# Substitutions in a nanobody designed against a Bacteroides MutS-like domain

The target was the DNA mismatch repair protein MutS-like N-terminal domain-containing protein from Bacteroides.

Target sequence: MIELFDNLKNIYPDKIILLRIDNYYELYREDAKRASGVLHINALTRIVNDEDISVIRFHMQDLSRNLEKLVRGGLKVAIYDDKL

Starting nanobody, numbered sequentially along the chain: QVQLQESGGGLVQAGGSLRLSCAASGNTISKFVLGWYRQAPGKEREFVAGILISATNEADSVKGRFTISRDNAKNTVYLQMNSLKPEDTAVYYCAAFGAHPPSGYWGQGTQVTVSS

A model of the two together, with the target as the first chain:
């Protein structure tokens, strides 16, 4: 998953990536830290390959509300969702 | 379950062009995040170009000279390399990344050597 995120950032370096995982959207690394401040969602730490990675997640039903907050917060957003 | 095979590498003079191909088998790659990477001797592997559906980006060091593209009917991704420089000498790798399940596939690499 983190490898996919990193390569999405390579394609969209100036955007916050929302990655669909089951019924949730997740954000990683610096995207998680930036979005945490805008959404007021506490970031969790996940260890991947001995690296501490910041993660936030929210349920897909909250997408429209949270996307609006991110955009109004000045963030450009890309969504990777296999159901779109 | 995806196998990737690069081709099109070789020796070329500076200023020349090459087109790399990456043929995929085992599954369609149309929904994968696809990319080209390269690794020169003694250096870390670095991003060269990526494509998702129609969105593309190339690394700053190759922007304007290299172009990633794909042909879904042939299940193939390409890297058109123009105005080649000796510093482009490296092994070039094709990669494909998917979400469901989380997956990453790499080709075995093709050598590109650019001579003065």
């Amino acid at each position: 998953m983190i490898e996919l995120f990193d390569n999405l950032k390579n394609i969209y370096p100036d955007k916050i990536i929302l990655l669909r995982i089951d019924n949730y959207y997740e954000l990683y690394r610096e995207d998680a830290k930036r979005a945490s401040g805008v959404l007021h969602i506490n970031a969790l730490t996940r260890i991947v390959n001995d690296e501490d990675i910041s993660v936030i997640r929210f349920h897909m039903q909250d997408l429209s509300r949270n996307l609006e907050k991110l955009v109004r917060g000045g963030l450009k957003v890309a969504i990777y969702d296999d159901k779109l | 379950q995806v196998q990737l095979q690069e081709s099109g590498g070789g020796l070329v003079q500076a200023g020349g062009s090459l087109r790399l191909s990456c043929a995929a088998s085992g599954n369609t790659i149309s929904k994968f995040v696809l990319g080209w990477y390269r690794q020169a001797p003694g250096k870390e592997r670095e991003f060269v170009a990526g494509i998702l559906i129609s969105a593309t980006n190339e690394a700053d060091s190759v922007k304007g000279r290299f172009t990633i593209s794909r042909d879904n009917a042939k299940n193939t991704v390409y890297l058109q390399m123009n105005s080649l420089k000796p510093e482009d000498t490296a092994v070039y790798y094709c990669a494909a990344f998917g979400a469901h399940p989380p997956s990453g596939y790499w080709g075995q690499g093709t050598q590109v050597t650019v001579s003065s």

All structures and binding effects described here were predicted by computation, not measured.

(1) With p.Ala55Tyr, p.Ala99Trp and p.His100Tyr, predicted binding came out weaker than for the starting design, which remained the lead. Binder Ala55 in CDR2 had rested against target Tyr12, while in CDR3 Ala99 lay on target Tyr80 and His100 hydrogen-bonded to target Asp82. The larger rings may have crowded these sites, but the mutant had no reliable pose to show it.

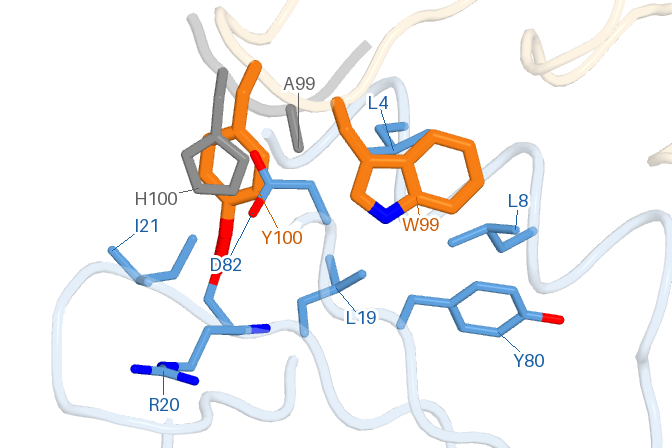
Substitutions p.Ala99Trp and p.His100Tyr near target Tyr80 and Asp82, with old side chains gray, new ones orange and target residues blue. Dashes in these pictures mark polar contacts in a single prediction; the text follows the consensus of the predictions, so the two can differ.

(2) Adding p.Ala55Thr and p.Gly98Arg was predicted to make binding far tighter, and this mutant became the current lead. Thr55, offering both a methyl and a hydroxyl, packed against target Ile11 and Tyr12 and hydrogen-bonded to the latter. In CDR3, Gly98 had only grazed target Leu4, whereas Arg98 formed a salt bridge with target Asp82. Binder Ala99 also moved from target Tyr80 to Met1 and gained a backbone hydrogen bond to Asp82. Either substitution, or both, could have driven the gain.

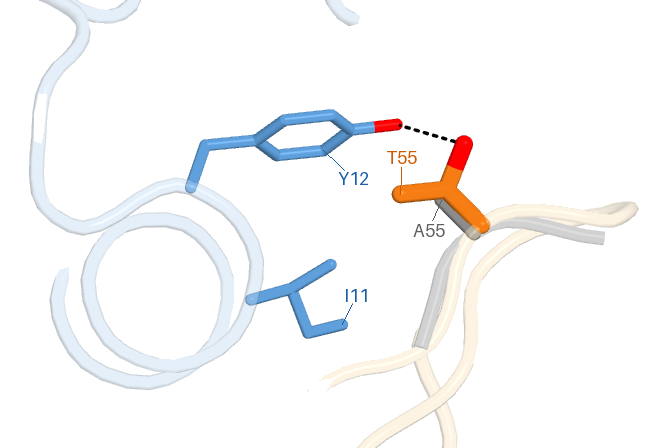
Substitution p.Ala55Thr beside target Ile11 and Tyr12.

(3) Relative to the current lead, p.Ile51Arg, p.Asn57His and p.Phe97Ile probably bound far worse in the model and were dropped. Binder Ile51 had scarcely reached the target, but Asn57 had hydrogen-bonded to the backbone of target Asn10, and Phe97 had covered the target helix at Glu3, Leu4 and Asn7. No dependable pose emerged; losing the amide or the broad ring was a plausible cause.

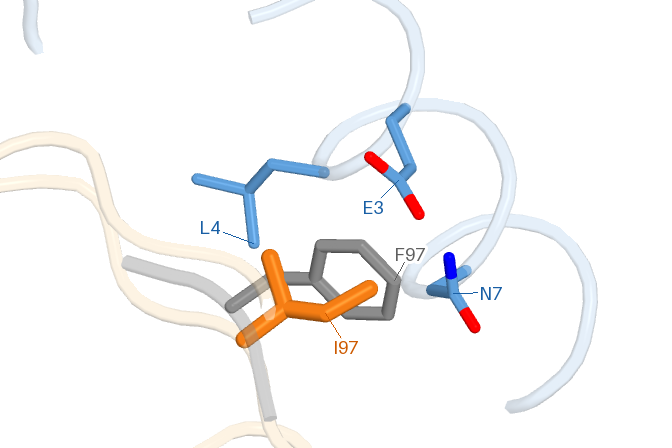
Substitution p.Phe97Ile beside target Glu3, Leu4 and Asn7.

(4) With p.Gly35Ile, p.Leu52Ala and p.Phe97Tyr, computed binding came out stronger than for the current lead, and all three were carried forward. Ile35 in CDR1 reached target Asn7, where glycine had made no stable contact. The smaller Ala52 lay against target Ile11 and Tyr12, and binder Ile53 took over Leu52's contact with target Tyr80. Tyr97 left target Asn7 but kept its packing on Glu3 and Leu4, adding a hydrogen bond to Glu3. The individual contributions were not separated.

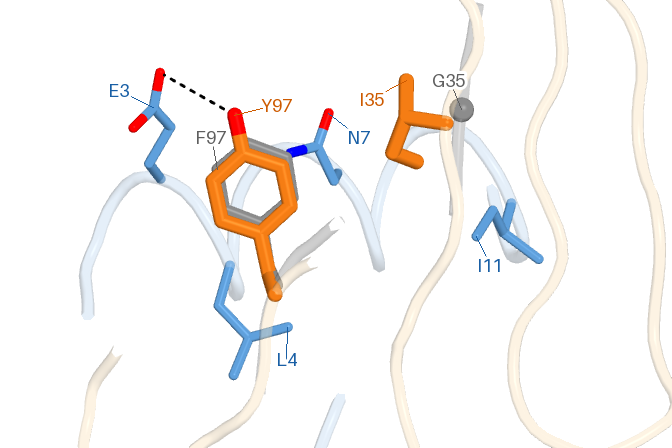
Substitutions p.Phe97Tyr and p.Gly35Ile with target Glu3, Leu4, Asn7 and Ile11.

(5) Introducing p.Gly50Ser and p.Ile53Val was expected to weaken binding greatly, so the lead stood. In CDR2, Gly50 had just brushed target Ile11, and Ile53 had leaned on target Tyr80. The mutant could not be placed with confidence. Position 50 may have lacked room for a side chain, although the shortening at 53 could not be excluded.

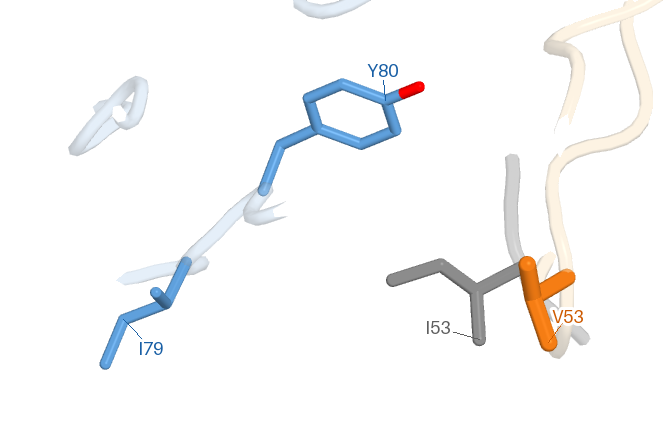
Substitution p.Ile53Val, laid onto the earlier design's pose, near target Ile79 and Tyr80.

(6) Compared with the current lead, p.Val33Phe, p.Ala52Val and p.Pro102Leu were predicted to bind far worse and were discarded. Binder Val33 in CDR1 had fitted against target Leu4 and Tyr80, Ala52 against target Ile11 and Tyr12, and Pro102 in CDR3 had hardly met target Met1. Each substitution added bulk, suggesting overfilling, but there was no trustworthy pose to inspect.

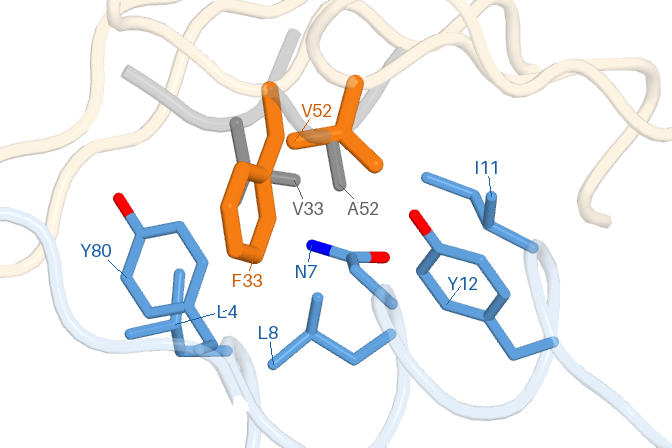
Substitutions p.Val33Phe and p.Ala52Val with target Leu4, Ile11, Tyr12 and Tyr80.

(7) With p.Gly50Val, p.Ile53Trp and p.Thr55Val, modelled binding came out far weaker, leaving the lead unchanged and the pose uncertain. Valine matched the shape of binder Thr55 but lacked a hydroxyl for the hydrogen bond to target Tyr12. Added bulk at 50 and 53, near target Ile11 and Tyr80 respectively, may also have interfered.

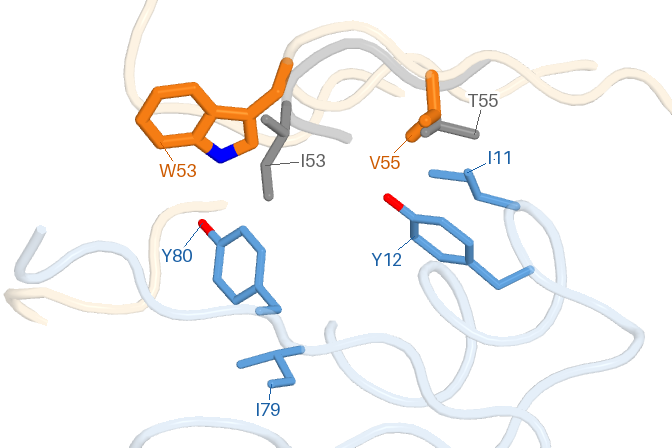
Substitutions p.Thr55Val and p.Ile53Trp, laid onto the earlier design's pose, with target Ile11, Tyr12 and Tyr80.

(8) Adding p.Ile35Phe, p.Asn57Gly and p.Tyr97Phe was predicted to make binding far weaker, and none was kept. Phe35 extended from target Asn7 to Ile11, but binder Ala52 lost its contact with Ile11. Gly57 gave up the hydrogen bond to the target Asn10 backbone, and Phe97 the one to target Glu3. Extra nonpolar contact apparently did not repay these losses.

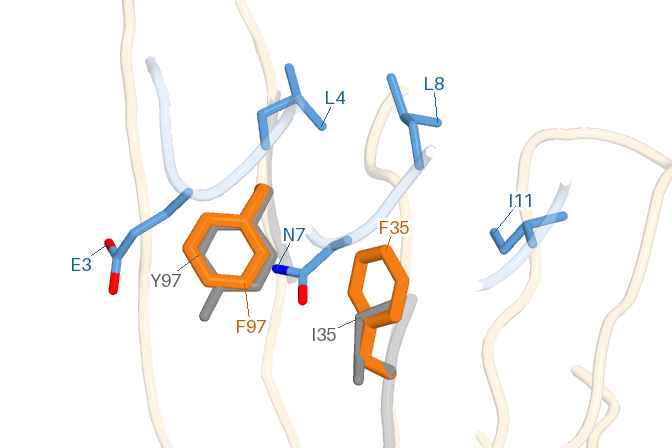
Substitutions p.Tyr97Phe and p.Ile35Phe with target Glu3, Leu4, Asn7 and Ile11.

(9) Relative to the current lead, p.Tyr97Phe, p.His100Arg and p.Pro102Gly probably bound far worse, by computation, and were set aside. Phe97 again lacked the bond to target Glu3, and Gly102 remained peripheral. Binder His100 had nestled among target Arg20, Ile21, Asp82 and Lys83, hydrogen-bonding to Asp82 and the Asp22 backbone. Arg100 exchanged all this for a salt bridge to target Asp22, seemingly a poor trade for a fitted ring.

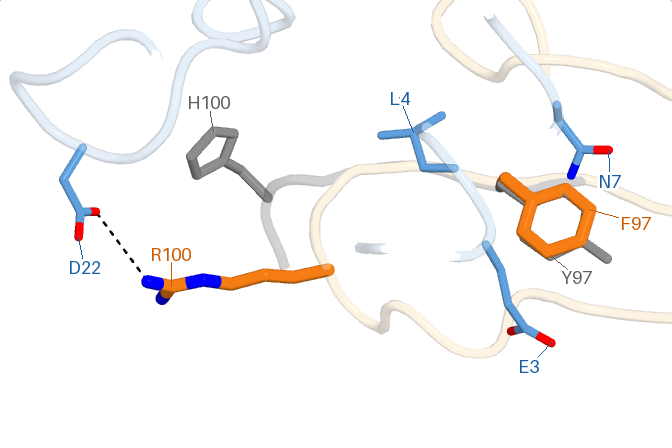
Substitutions p.His100Arg and p.Tyr97Phe, with the old binder laid onto the new pose, near target Glu3, Asn7 and Asp22.

(10) With p.Val33Asp, p.Tyr97Pro and p.Arg98Tyr, predicted binding fell far below that of the current lead, which was retained. No credible pose was found. Aspartate put a charge where binder Val33 had met target Leu4 and Tyr80, proline removed the ring bonded to target Glu3, and Tyr98 could not form a salt bridge with target Asp82. Any of these could have been costly.

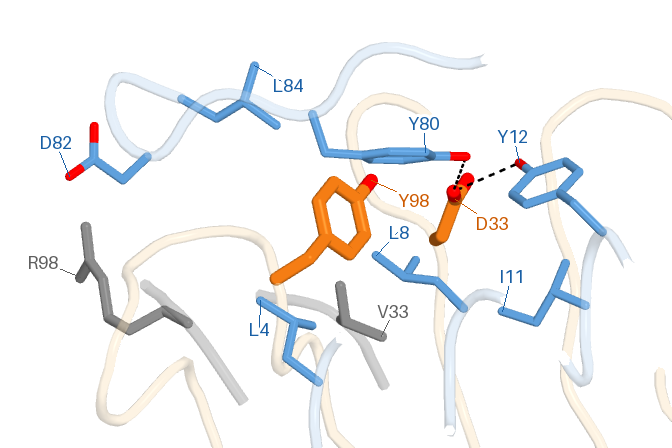
Substitutions p.Arg98Tyr and p.Val33Asp with target Leu4, Tyr80 and Asp82.

(11) Introducing p.Ile35Met and p.Ala52Arg was expected to make binding much weaker, and the pair was rejected. Flexible methionine replaced the branched side chain on target Asn7, and a long cation replaced the methyl against target Ile11 and Tyr12. Arginine seemed the harder fit, though the unresolved pose left this open.

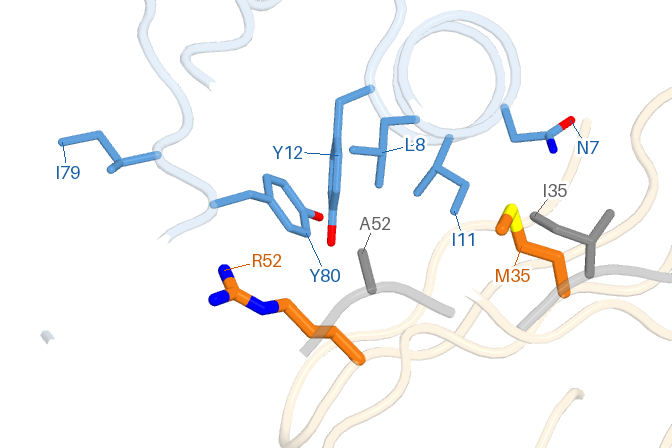
Substitutions p.Ala52Arg and p.Ile35Met with target Asn7, Ile11 and Tyr12.

(12) Compared with the current lead, p.Thr28Ser, p.Ile53Gly and p.Gly104Ser were predicted to bind better, and this mutant took its place. Binder positions 28 in CDR1 and 104 in CDR3 made no lasting target contact before or after, and Gly53 relinquished the packing on target Tyr80. The contacts did not explain the gain, but they showed that this packing was dispensable.

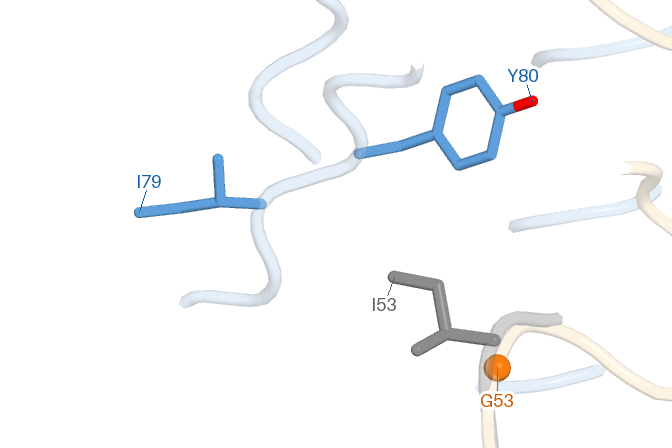
Substitution p.Ile53Gly near target Ile79 and Tyr80.

(13) With p.Ile35Met, p.Thr55Glu and p.Asn57Met, computed binding came out far weaker than for the current lead, which stayed. Besides altering the contact with target Asn7, the mutant replaced the short polar binder residues bonded to target Tyr12 and Asn10. Longer side chains may not have suited this close approach around target Ile11, but no firm pose was obtained.

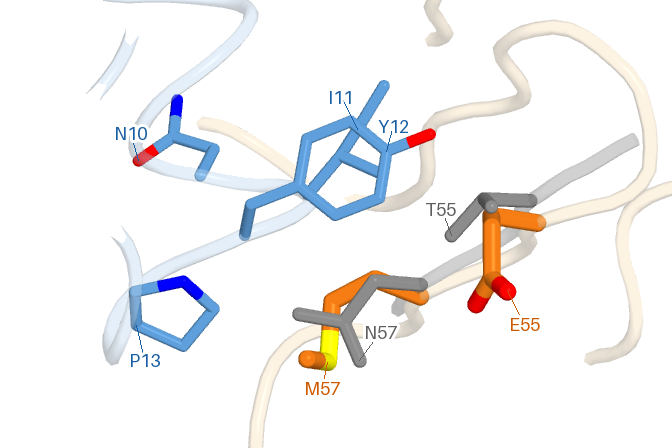
Substitutions p.Asn57Met and p.Thr55Glu with target Asn10, Ile11 and Tyr12.

(14) Adding p.Lys31Asn, p.Ile35Gly and p.Thr55Ala was predicted to weaken binding, so they were not adopted. In CDR1, Asn31 preserved the hydrogen bond to target Tyr80, which used the binder's backbone. Gly35 lost target Asn7, and Ala55 still touched target Tyr12 but lost its hydrogen bond and the Ile11 contact. Target Glu3 bonded to binder Ser104 instead of Tyr97. The reversions at 35 and 55 were the likelier causes.

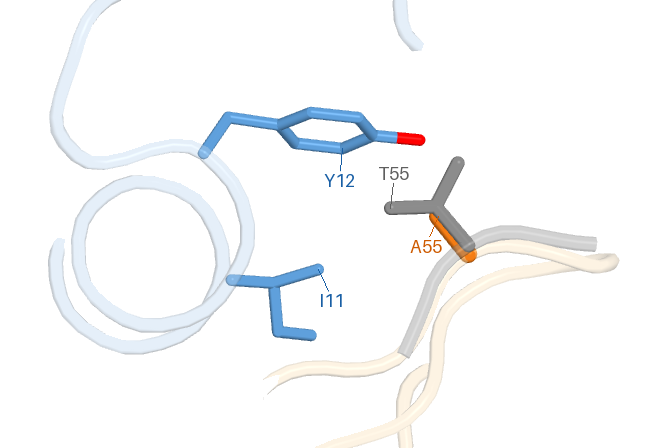
Substitution p.Thr55Ala beside target Ile11 and Tyr12.

(15) Relative to the current lead, p.Ile35Asn, p.Thr55Arg and p.Asn57Phe probably bound far worse in the model and were abandoned. A polar amide replaced the hydrocarbon on target Asn7, while bulky residues displaced the binder's hydrogen-bonding partners for target Tyr12 and Asn10. Crowding was plausible but unconfirmed, as the pose was unreliable.

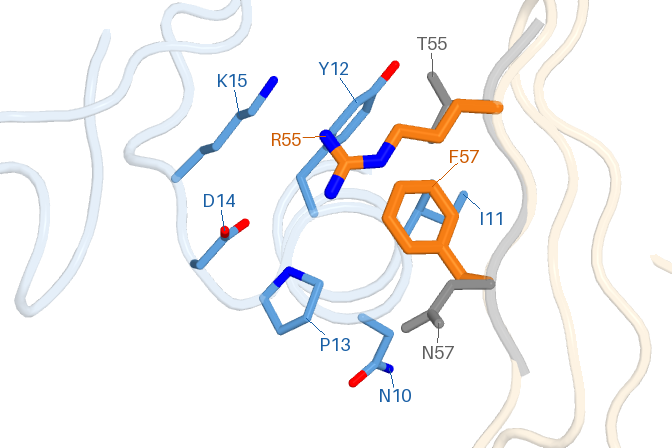
Substitutions p.Asn57Phe and p.Thr55Arg, laid onto the earlier design's pose, with target Asn10, Ile11 and Tyr12.

(16) With p.Ile51Tyr, p.Arg98Asn and p.His100Tyr, predicted binding came out far weaker, and the lead was unchanged. Binder positions 51 and 98 touched the target only lightly before and after, Arg98 no longer showing its salt bridge in this lead. Tyr100 hydrogen-bonded to target Asp22 but lost histidine's packing on target Arg20 and Asp82 and its side-chain bond to Asp82. Binder Ala99 also lost its backbone bond to Asp82, suggesting that CDR3 had become less well seated.

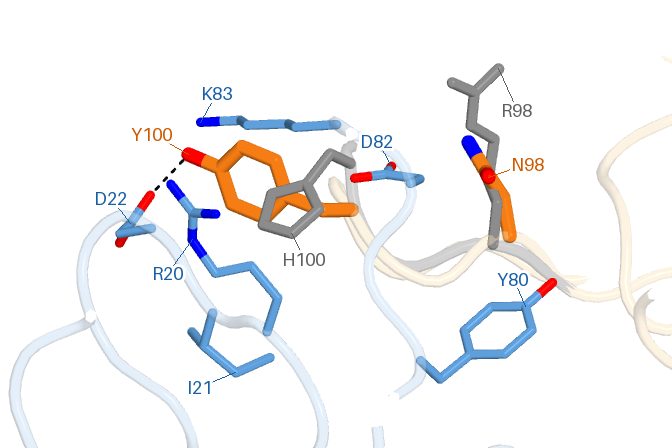
Substitutions p.His100Tyr and p.Arg98Asn with target Arg20, Asp22, Asp82 and Lys83.

(17) Adding p.Gly50Ile and p.Ala99Leu was expected to make binding far weaker, and neither was retained. Binder Gly50 had skimmed target Ile11, while Ala99 had touched target Met1 and held Asp82 through its own backbone. No convincing pose remained. Every mutant enlarging either position fared worse, consistent with limited space, although neither was changed alone.

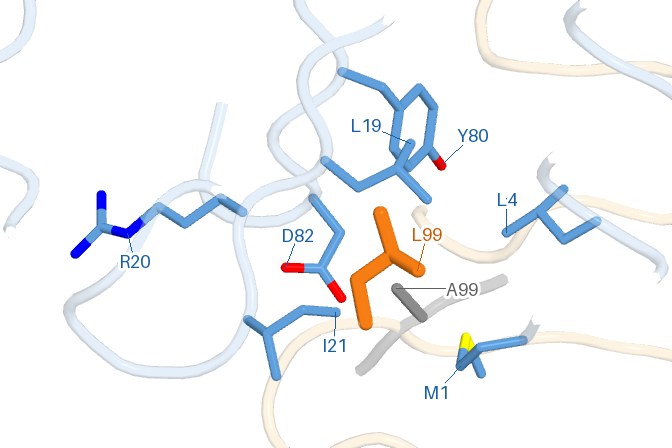
Substitution p.Ala99Leu with target Met1, Leu4, Tyr80 and Asp82.

The best design overall was mutant 12, which accumulated the substitutions of mutants 2, 4 and 12. It had a confidently modelled interface and was predicted to bind far better than the starting nanobody.

Final sequence: QVQLQESGGGLVQAGGSLRLSCAASGNSISKFVLIWYRQAPGKEREFVAGIAGSTTNEADSVKGRFTISRDNAKNTVYLQMNSLKPEDTAVYYCAAYRAHPPSSYWGQGTQVTVSS

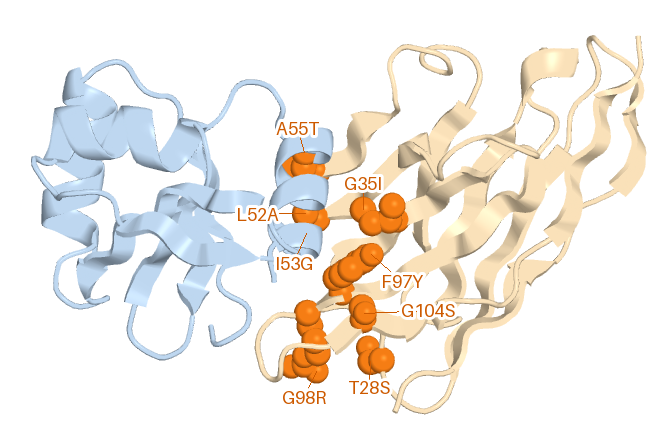
The final complex, with the target pale blue, the binder pale orange and side chains differing from the start as orange spheres.

The predictions favored compact packing and short-range hydrogen bonds along the target's first helix and adjoining loop. Binder Tyr97 supplied a hydroxyl-bearing ring for target Glu3 and Leu4, while Ile35 and framework Tyr37 met target Asn7, and framework Phe47 covered target Asn10. Around target Asn10, Ile11 and Tyr12, the preferred binder residues were a small Ala52 and the short polar Thr55 and Asn57. Target Tyr80 was served by the modest hydrophobe Val33 and the backbone of binder residue 31. Target Asp82 was held by a small Ala99 and by His100, whose ring also reached target Arg20, Asp22 and Lys83. Binder Arg98 arrived with a large predicted gain, but its salt bridge did not persist.

Because substitutions always came in groups, these preferences remained inferences. The predictions disfavored any side chain at binder position 50, added bulk or charge at 33, 52, 55 and 57, larger residues at 99, removal of the Tyr97 hydroxyl, and replacement of His100.